The target is a GNAT family N-acetyltransferase from Micrococcales.

Target sequence: MRTLVLPDAIHHSSWLECAAEFDGAHRDGAGGEDWSLADLKDPAAFRAFVAELLAAALPETVQKPGYVPCTYLWITDGQAVVGSLAIRHELNDFLFNEGGHIGYSVRPSARRRGHAARALKEAVPIARALKISPLLLTCDEDNPGSRATIEKNGGVLEDVRNGKRRYWIPTE

Starting binder: MDDDGRRRRRRRRRRRRLKRLLRELEKELNELFQDYLDLLMNDDPTEEDWKKLEELKPEIREKFKEYRAIRDILDEEEEEEER

A model of the two together, with the target as the first chain:
Amino acid sequence: MRTLVLPDAIHHSSWLECAAEFDGAHRDGAGGEDWSLADLKDPAAFRAFVAELLAAALPETVQKPGYVPCTYLWITDGQAVVGSLAIRHELNDFLFNEGGHIGYSVRPSARRRGHAARALKEAVPIARALKISPLLLTCDEDNPGSRATIEKNGGVLEDVRNGKRRYWIPTE
Amino acid sequence: MDDDGRRRRRRRRRRRRLKRLLRELEKELNELFQDYLDLLMNDDPTEEDWKKLEELKPEIREKFKEYRAIRDILDEEEEEEER
Repeated sequence: MRTLVLPDAIHHSSWLECAAEFDGAHRDGAGGEDWSLADLKDPAAFRAFVAELLAAALPETVQKPGYVPCTYLWITDGQAVVGSLAIRHELNDFLFNEGGHIGYSVRPSARRRGHAARALKEAVPIARALKISPLLLTCDEDNPGSRATIEKNGGVLEDVRNGKRRYWIPTE
Repeated sequence: MDDDGRRRRRRRRRRRRLKRLLRELEKELNELFQDYLDLLMNDDPTEEDWKKLEELKPEIREKFKEYRAIRDILDEEEEEEER
């Protein structure tokens, strides 16, 4: 069963529960920085948010400084949204040094159950199909799970910057 | 029947029609993006699969423009009512 799904308003309630569990902590890969969770309780606002996430993959919709075209996906466990994963089509300065092509987050209650690792494994072929070559993945120096996942997928360490290990995976 | 009343009724009917169209466009966009993602996740795409992927891109762009246009009209009407 695939873990990654497209943003879809059918997941409205589950998404809100997931986002609320972060209690204001950063949700890497989730997008929607300009939307408040309170506003997103409205179904019409949520559908607009979903459309915005989908459209972010189109280069002509990127209007904010520092933003790049991005494919947003949600990490699921059955019907439940447990996290987000974003595939950035290009690297700006921040992404090149710290963020990488792929950002993700998993809600606190679902961590350490393999969701992030499965999501990353699913995202590599998607990045290849998007013609991202080579693929930059990063992890914190003190995150052995993410480190192991990246290395198992063929990541070759380039360096460490600002506490982040930076790996390249060839995707040709 | 006064002109303000007729204008308000036409505006409400048009707004309802536009919201229905927006919902239809949302469904179509979802279907197009799903087809696109399915092709991206194909590990061994054929030449036909690549052709489908490239044909989907302009189709998605055109549908999003339609969606955006309706969204903009509804947003403008909402702003006028708040003033």

Every structure and outcome here is a computational prediction, and none has been measured in the lab.

## Variant 1

Once Ile60Ala + Tyr67His + Arg83Ser is made, the binder is predicted to grip the target more tightly than the starting design does. On the binder's second helix, Ala60 only grazes target Leu58, and His67 rests on target Ala48 where the tyrosine met Ala51. Position 83 makes no lasting contact either way. Binder Lys57 now reaches Leu58, and binder Phe33 adds target Leu6 and Ala55, so smaller side chains may let the helices settle better. All three changes enter the working design.

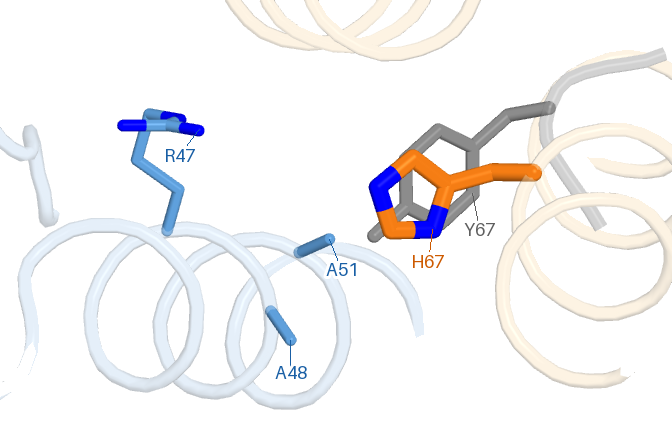
Tyr67His beside target Arg47, Ala48 and Ala51, with the old side chain gray, the new one orange and target residues blue. Only one of the repeated predictions is pictured each time, with dashes for its possible hydrogen bonds; the text goes by what most predictions agree on, which may be fewer bonds.

## Variant 2

Consider Tyr36Gln + Leu40Glu, which is expected to weaken binding sharply. Leu40, on the binder's first helix, lies against target Ile126, Ala129 and Leu130. Glutamate loses Leu130 and puts a charge on this greasy patch, a likely cost despite new backbone hydrogen bonds and a salt bridge from binder Asp43 to target Arg128. Gln36 also gives up the tyrosine's faint contacts.

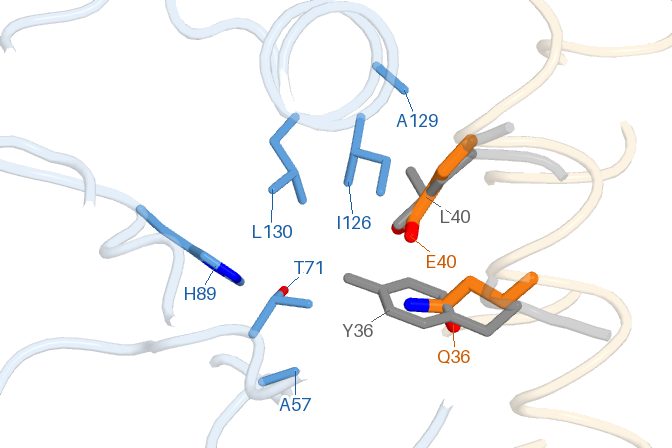
Tyr36Gln + Leu40Glu near target Ala57, His89, Ile126, Ala129 and Leu130.

## Variant 3

Following Gln34Asn + Lys57Gln, the modelled binding is much weaker. Asn34 sits against target Leu6, which the glutamine only brushed, and Gln57 keeps target Leu58, so the local contacts explain little. Elsewhere, binder Phe33 loses target Leu6 and Ala55 and binder His67 loses target Ala48, suggesting a shifted fit.

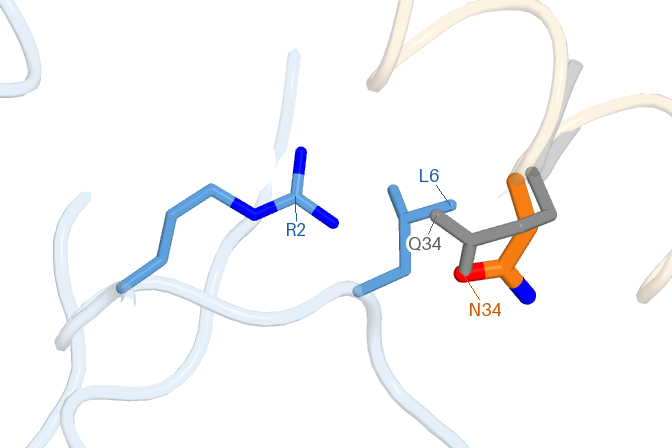
Gln34Asn beside target Arg2 and Leu6.

## Variant 4

For Phe33Val + Lys57Arg, the predicted consequence is a large loss, with no reliable placement of the binder. The Phe33 ring spans target Leu6, Leu54, Ala55 and Leu58, and valine is probably too short to bridge them. Arg57, replacing a lysine that lay on target Leu58, may contribute too.

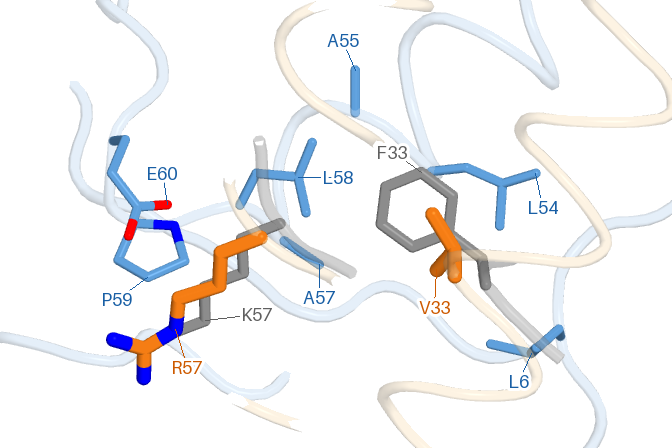
Phe33Val + Lys57Arg near target Leu6, Leu54, Ala55 and Leu58.

## Variant 5

Leu40Met + Arg71Ala yields what is predicted to be a far looser binder. Met40 touches the same three target residues as leucine, while Ala71 no longer reaches target Ala48. Binder Leu37 and Met41 gain contacts, but binder Phe33, Lys57 and Phe64 each lose one along the target helix running through Ala51 and Leu58. Either change could be drawing the binder off that helix.

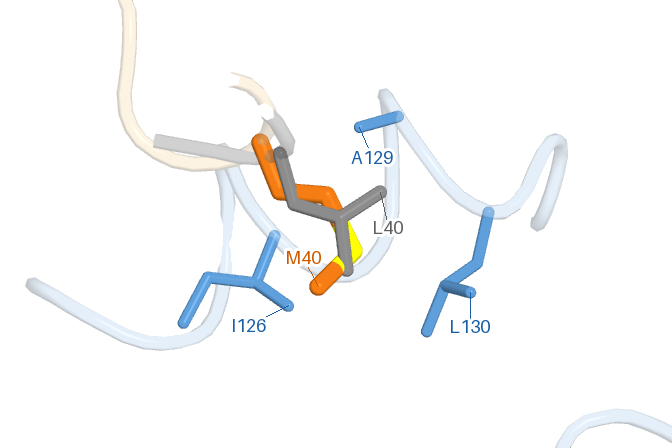
Leu40Met against target Ile126, Ala129 and Leu130.

## Variant 6

With Phe33Leu + Tyr36Ile + Arg68Gln, the expected grip is far weaker, and no convincing complex forms. The binder gives up two aromatic rings and the charge that paired Arg68 with target Glu52. Without a dependable structure, these costs cannot be separated.

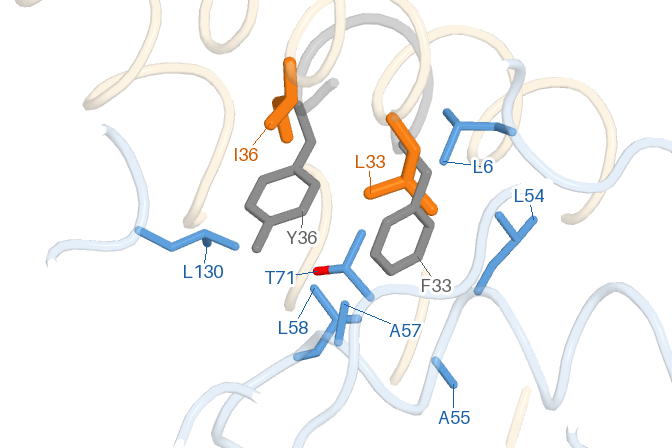
Phe33Leu + Tyr36Ile near target Leu6, Leu54, Ala55, Leu58 and Thr71.

## Variant 7

Take Phe33Leu + Arg68Thr, which greatly worsens predicted binding. Leu33 retains only target Leu54 from the ring's four partners, so being hydrophobic seems insufficient here without the ring's breadth. Thr68 loses the salt bridge to target Glu52, and binder Asn30 moves its hydrogen bond from target Asp8 to the Pro7 backbone.

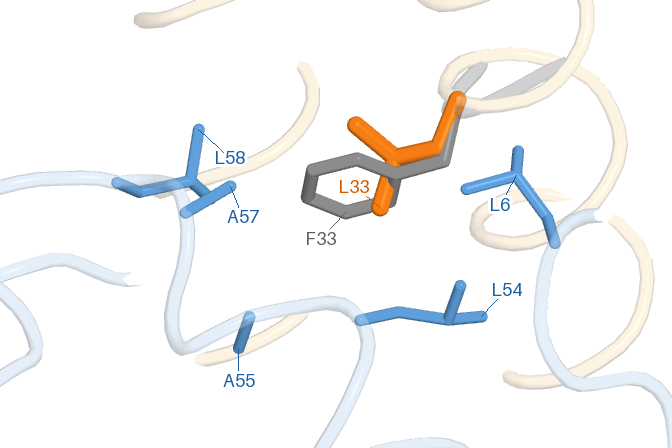
Phe33Leu among target Leu6, Leu54, Ala55 and Leu58.

## Variant 8

After Leu40Met + Arg68Glu, the binder is modelled as binding much more weakly. Glu68 replaces the partner of target Glu52 with a like charge and makes no lasting contact. Met40 keeps its patch, but binder Phe33 and Lys57 again lose contacts with the target's Ala55 to Leu58 stretch. Both methionine variants show this drift, hinting that leucine's branched shape matters.

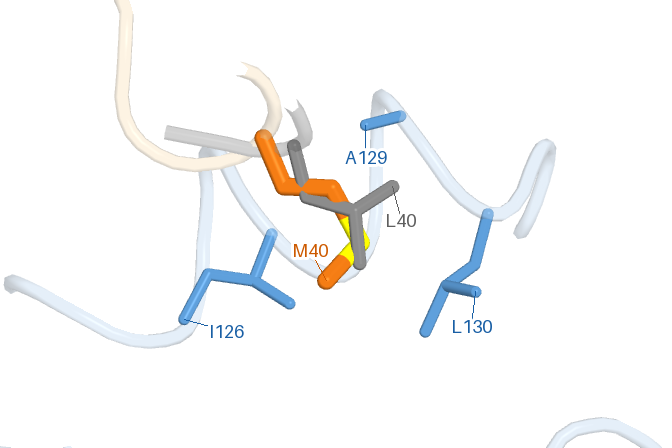
Leu40Met beside target Ile126, Ala129 and Leu130.

## Variant 9

The computed effect of Arg23His + Phe64Tyr + Arg68Pro is a steep loss, with no trustworthy docking. Proline removes the salt bridge to target Glu52 and probably distorts the binder's second helix. Tyr64 adds a hydroxyl where phenylalanine fitted against target Ala51, Glu52, Ala55 and Thr61. His23 replaces an arginine lying on target Arg47, with unknown effect.

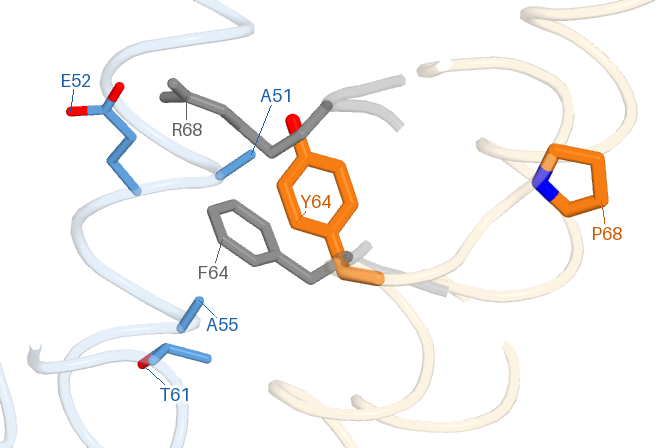
Phe64Tyr + Arg68Pro laid onto the earlier design's pose, near target Ala51, Glu52, Ala55 and Thr61.

## Variant 10

Gln34Lys + Leu40Arg gives a far weaker binder in the prediction, without a credible bound arrangement. Gln34 only skimmed target Arg2 and Leu6, though lysine could repel that arginine. The likelier problem is Arg40, since the patch around target Ile126 seems to suit neither sign of charge.

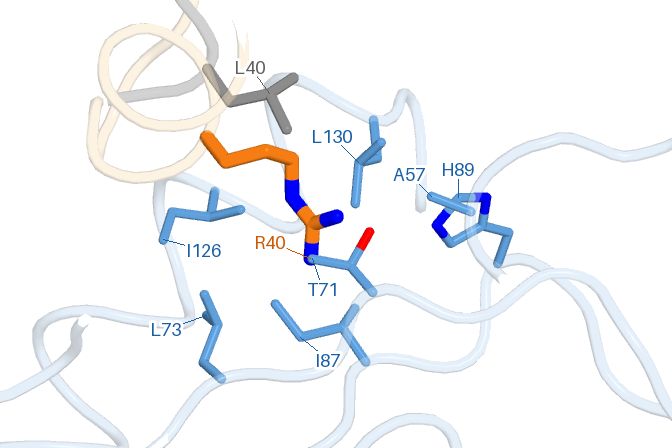
Leu40Arg laid onto the earlier design's pose, near target Leu73, Ile126 and Leu130.

## Variant 11

Once Tyr36Arg + Met41Gln is made, the binder is expected to hold the target more tightly than the working design does. Tyr36 only grazed target Ala57, His89 and Leu130, whereas Arg36 hydrogen-bonds to target Thr71. Its reach may matter, as the shorter glutamine found no steady partner there. Gln41 preserves methionine's contacts with target Arg2 and Ile126. Neither change is tested alone, and both join the working design.

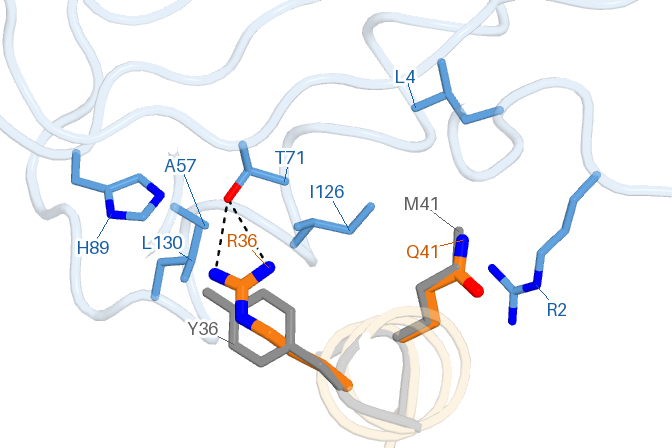
Tyr36Arg + Met41Gln near target Arg2, Thr71, His89 and Ile126.

## Variant 12

Consider Arg23Lys + Ala60Tyr, which is predicted to impair binding severely and leaves the binder's position unresolved. Lys23 keeps a positive charge near target Arg47. Ala60 only just reaches target Leu58, but that need not mean there is room for a ring. Isoleucine fitted there, so tyrosine may exceed the space available.

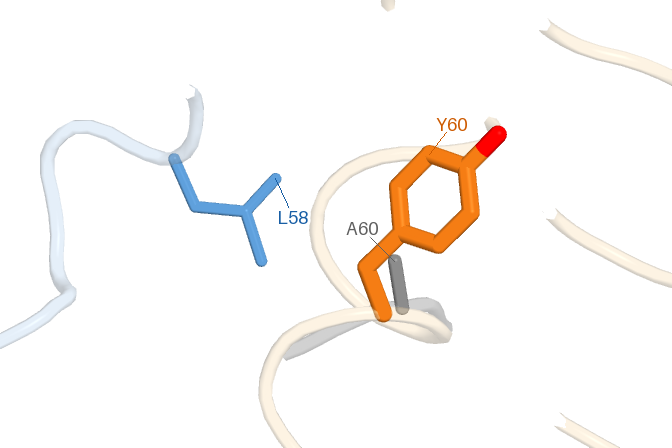
Ala60Tyr beside target Leu58.

## Variant 13

Following Arg23Phe + Asn30Gln + Leu37Phe, predicted binding is about as strong as before. Phe23 lies on target Arg47 without the charge repulsion, and Gln30 trades the hydrogen bond to target Asp8 for one to the Pro7 backbone. Phe37 adds target Val5 and Ile126 to Leu6 and Leu73. However, binder Phe33 loses Leu6, binder Leu40 loses Ile126 and binder Arg36 loses its hydrogen bond, so the ring may simply displace its neighbors. The working design stands.

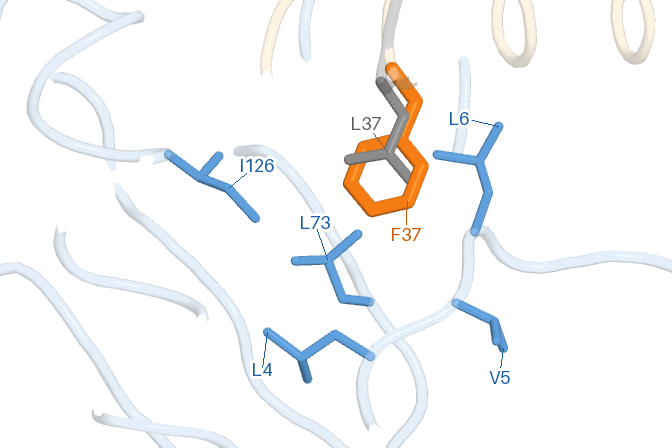
Leu37Phe among target Val5, Leu6, Leu73 and Ile126.

## Variant 14

For Arg23Tyr + Glu26Phe + Lys57Phe, the predicted result is weaker binding. Tyr23 stays on target Arg47, Phe26 touches target Ala9, Arg47 and Val50, and Phe57 covers target Leu58 and Pro59. Yet the Glu26 salt bridge to Arg47 is gone, and binder Phe64 leaves target Thr61. The added packing apparently does not repay those losses.

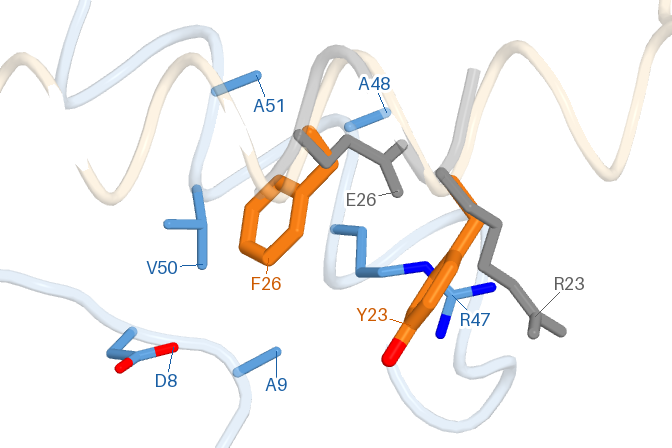
Arg23Tyr + Glu26Phe near target Ala9, Arg47 and Val50.

## Variant 15

Arg23Phe + Asn30Gln yields a binder computed to be roughly equivalent to the working design, and is not kept. Phe23 again lies on target Arg47, and Gln30 bonds to the target's Pro7 backbone while resting on Asp8. With Leu37 retained, the neighboring contacts survive, which ties their loss in variant 13 to Phe37.

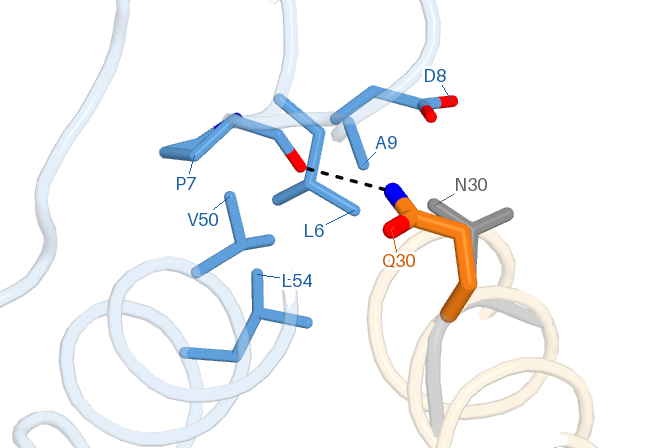
Asn30Gln near target Leu6, Pro7 and Asp8.

## The final design

The best design is variant 11, carrying Tyr36Arg + Met41Gln + Ile60Ala + Tyr67His + Arg83Ser. It is predicted to bind far better than the start, with a confidently modelled interface.

Final binder: MDDDGRRRRRRRRRRRRLKRLLRELEKELNELFQDRLDLLQNDDPTEEDWKKLEELKPEAREKFKEHRAIRDILDEEEEEEES

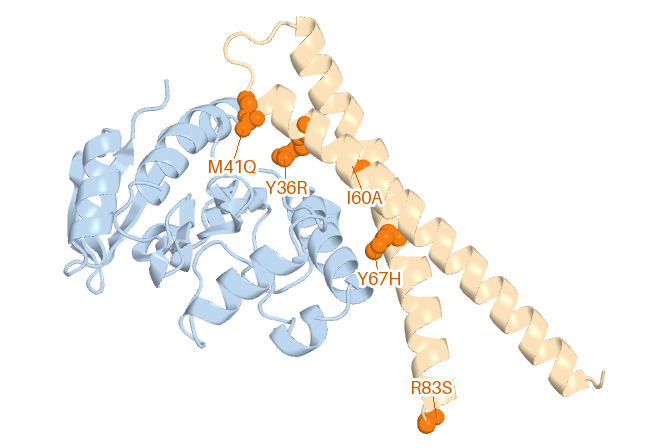
The whole final complex, with the target pale blue, the binder pale orange and side chains that differ from the start as orange spheres.

## What the target wants

Since changes always came in groups, preferences at single positions are inferences. The predictions favor a hydrophobic core on the binder: a broad ring at 33 for target Leu6, Leu54 and Leu58, leucine at 40 for target Ile126, Ala129 and Leu130, and phenylalanine at 64 over target Ala51 and Ala55. Position 37, on target Leu6 and Leu73, accepts leucine or phenylalanine.

Around that core, they favor polar partners: binder Arg36 for target Thr71, Glu26 for target Arg47, an amide at 30 for target Pro7 or Asp8, and Gln41 beside target Arg2. Binder Arg61 pairs with target Glu60 at both start and finish. Binder Gln34, Lys57, Arg68 and Arg71 are best retained, as every variant replacing them fares worse, although the Arg68 salt bridge is not a steady feature of the final model.

The predictions disfavor a smaller side chain at 33, charge or methionine at 40, a bulky ring at 60, proline within the second helix, and trading a salt bridge for extra aromatic contact.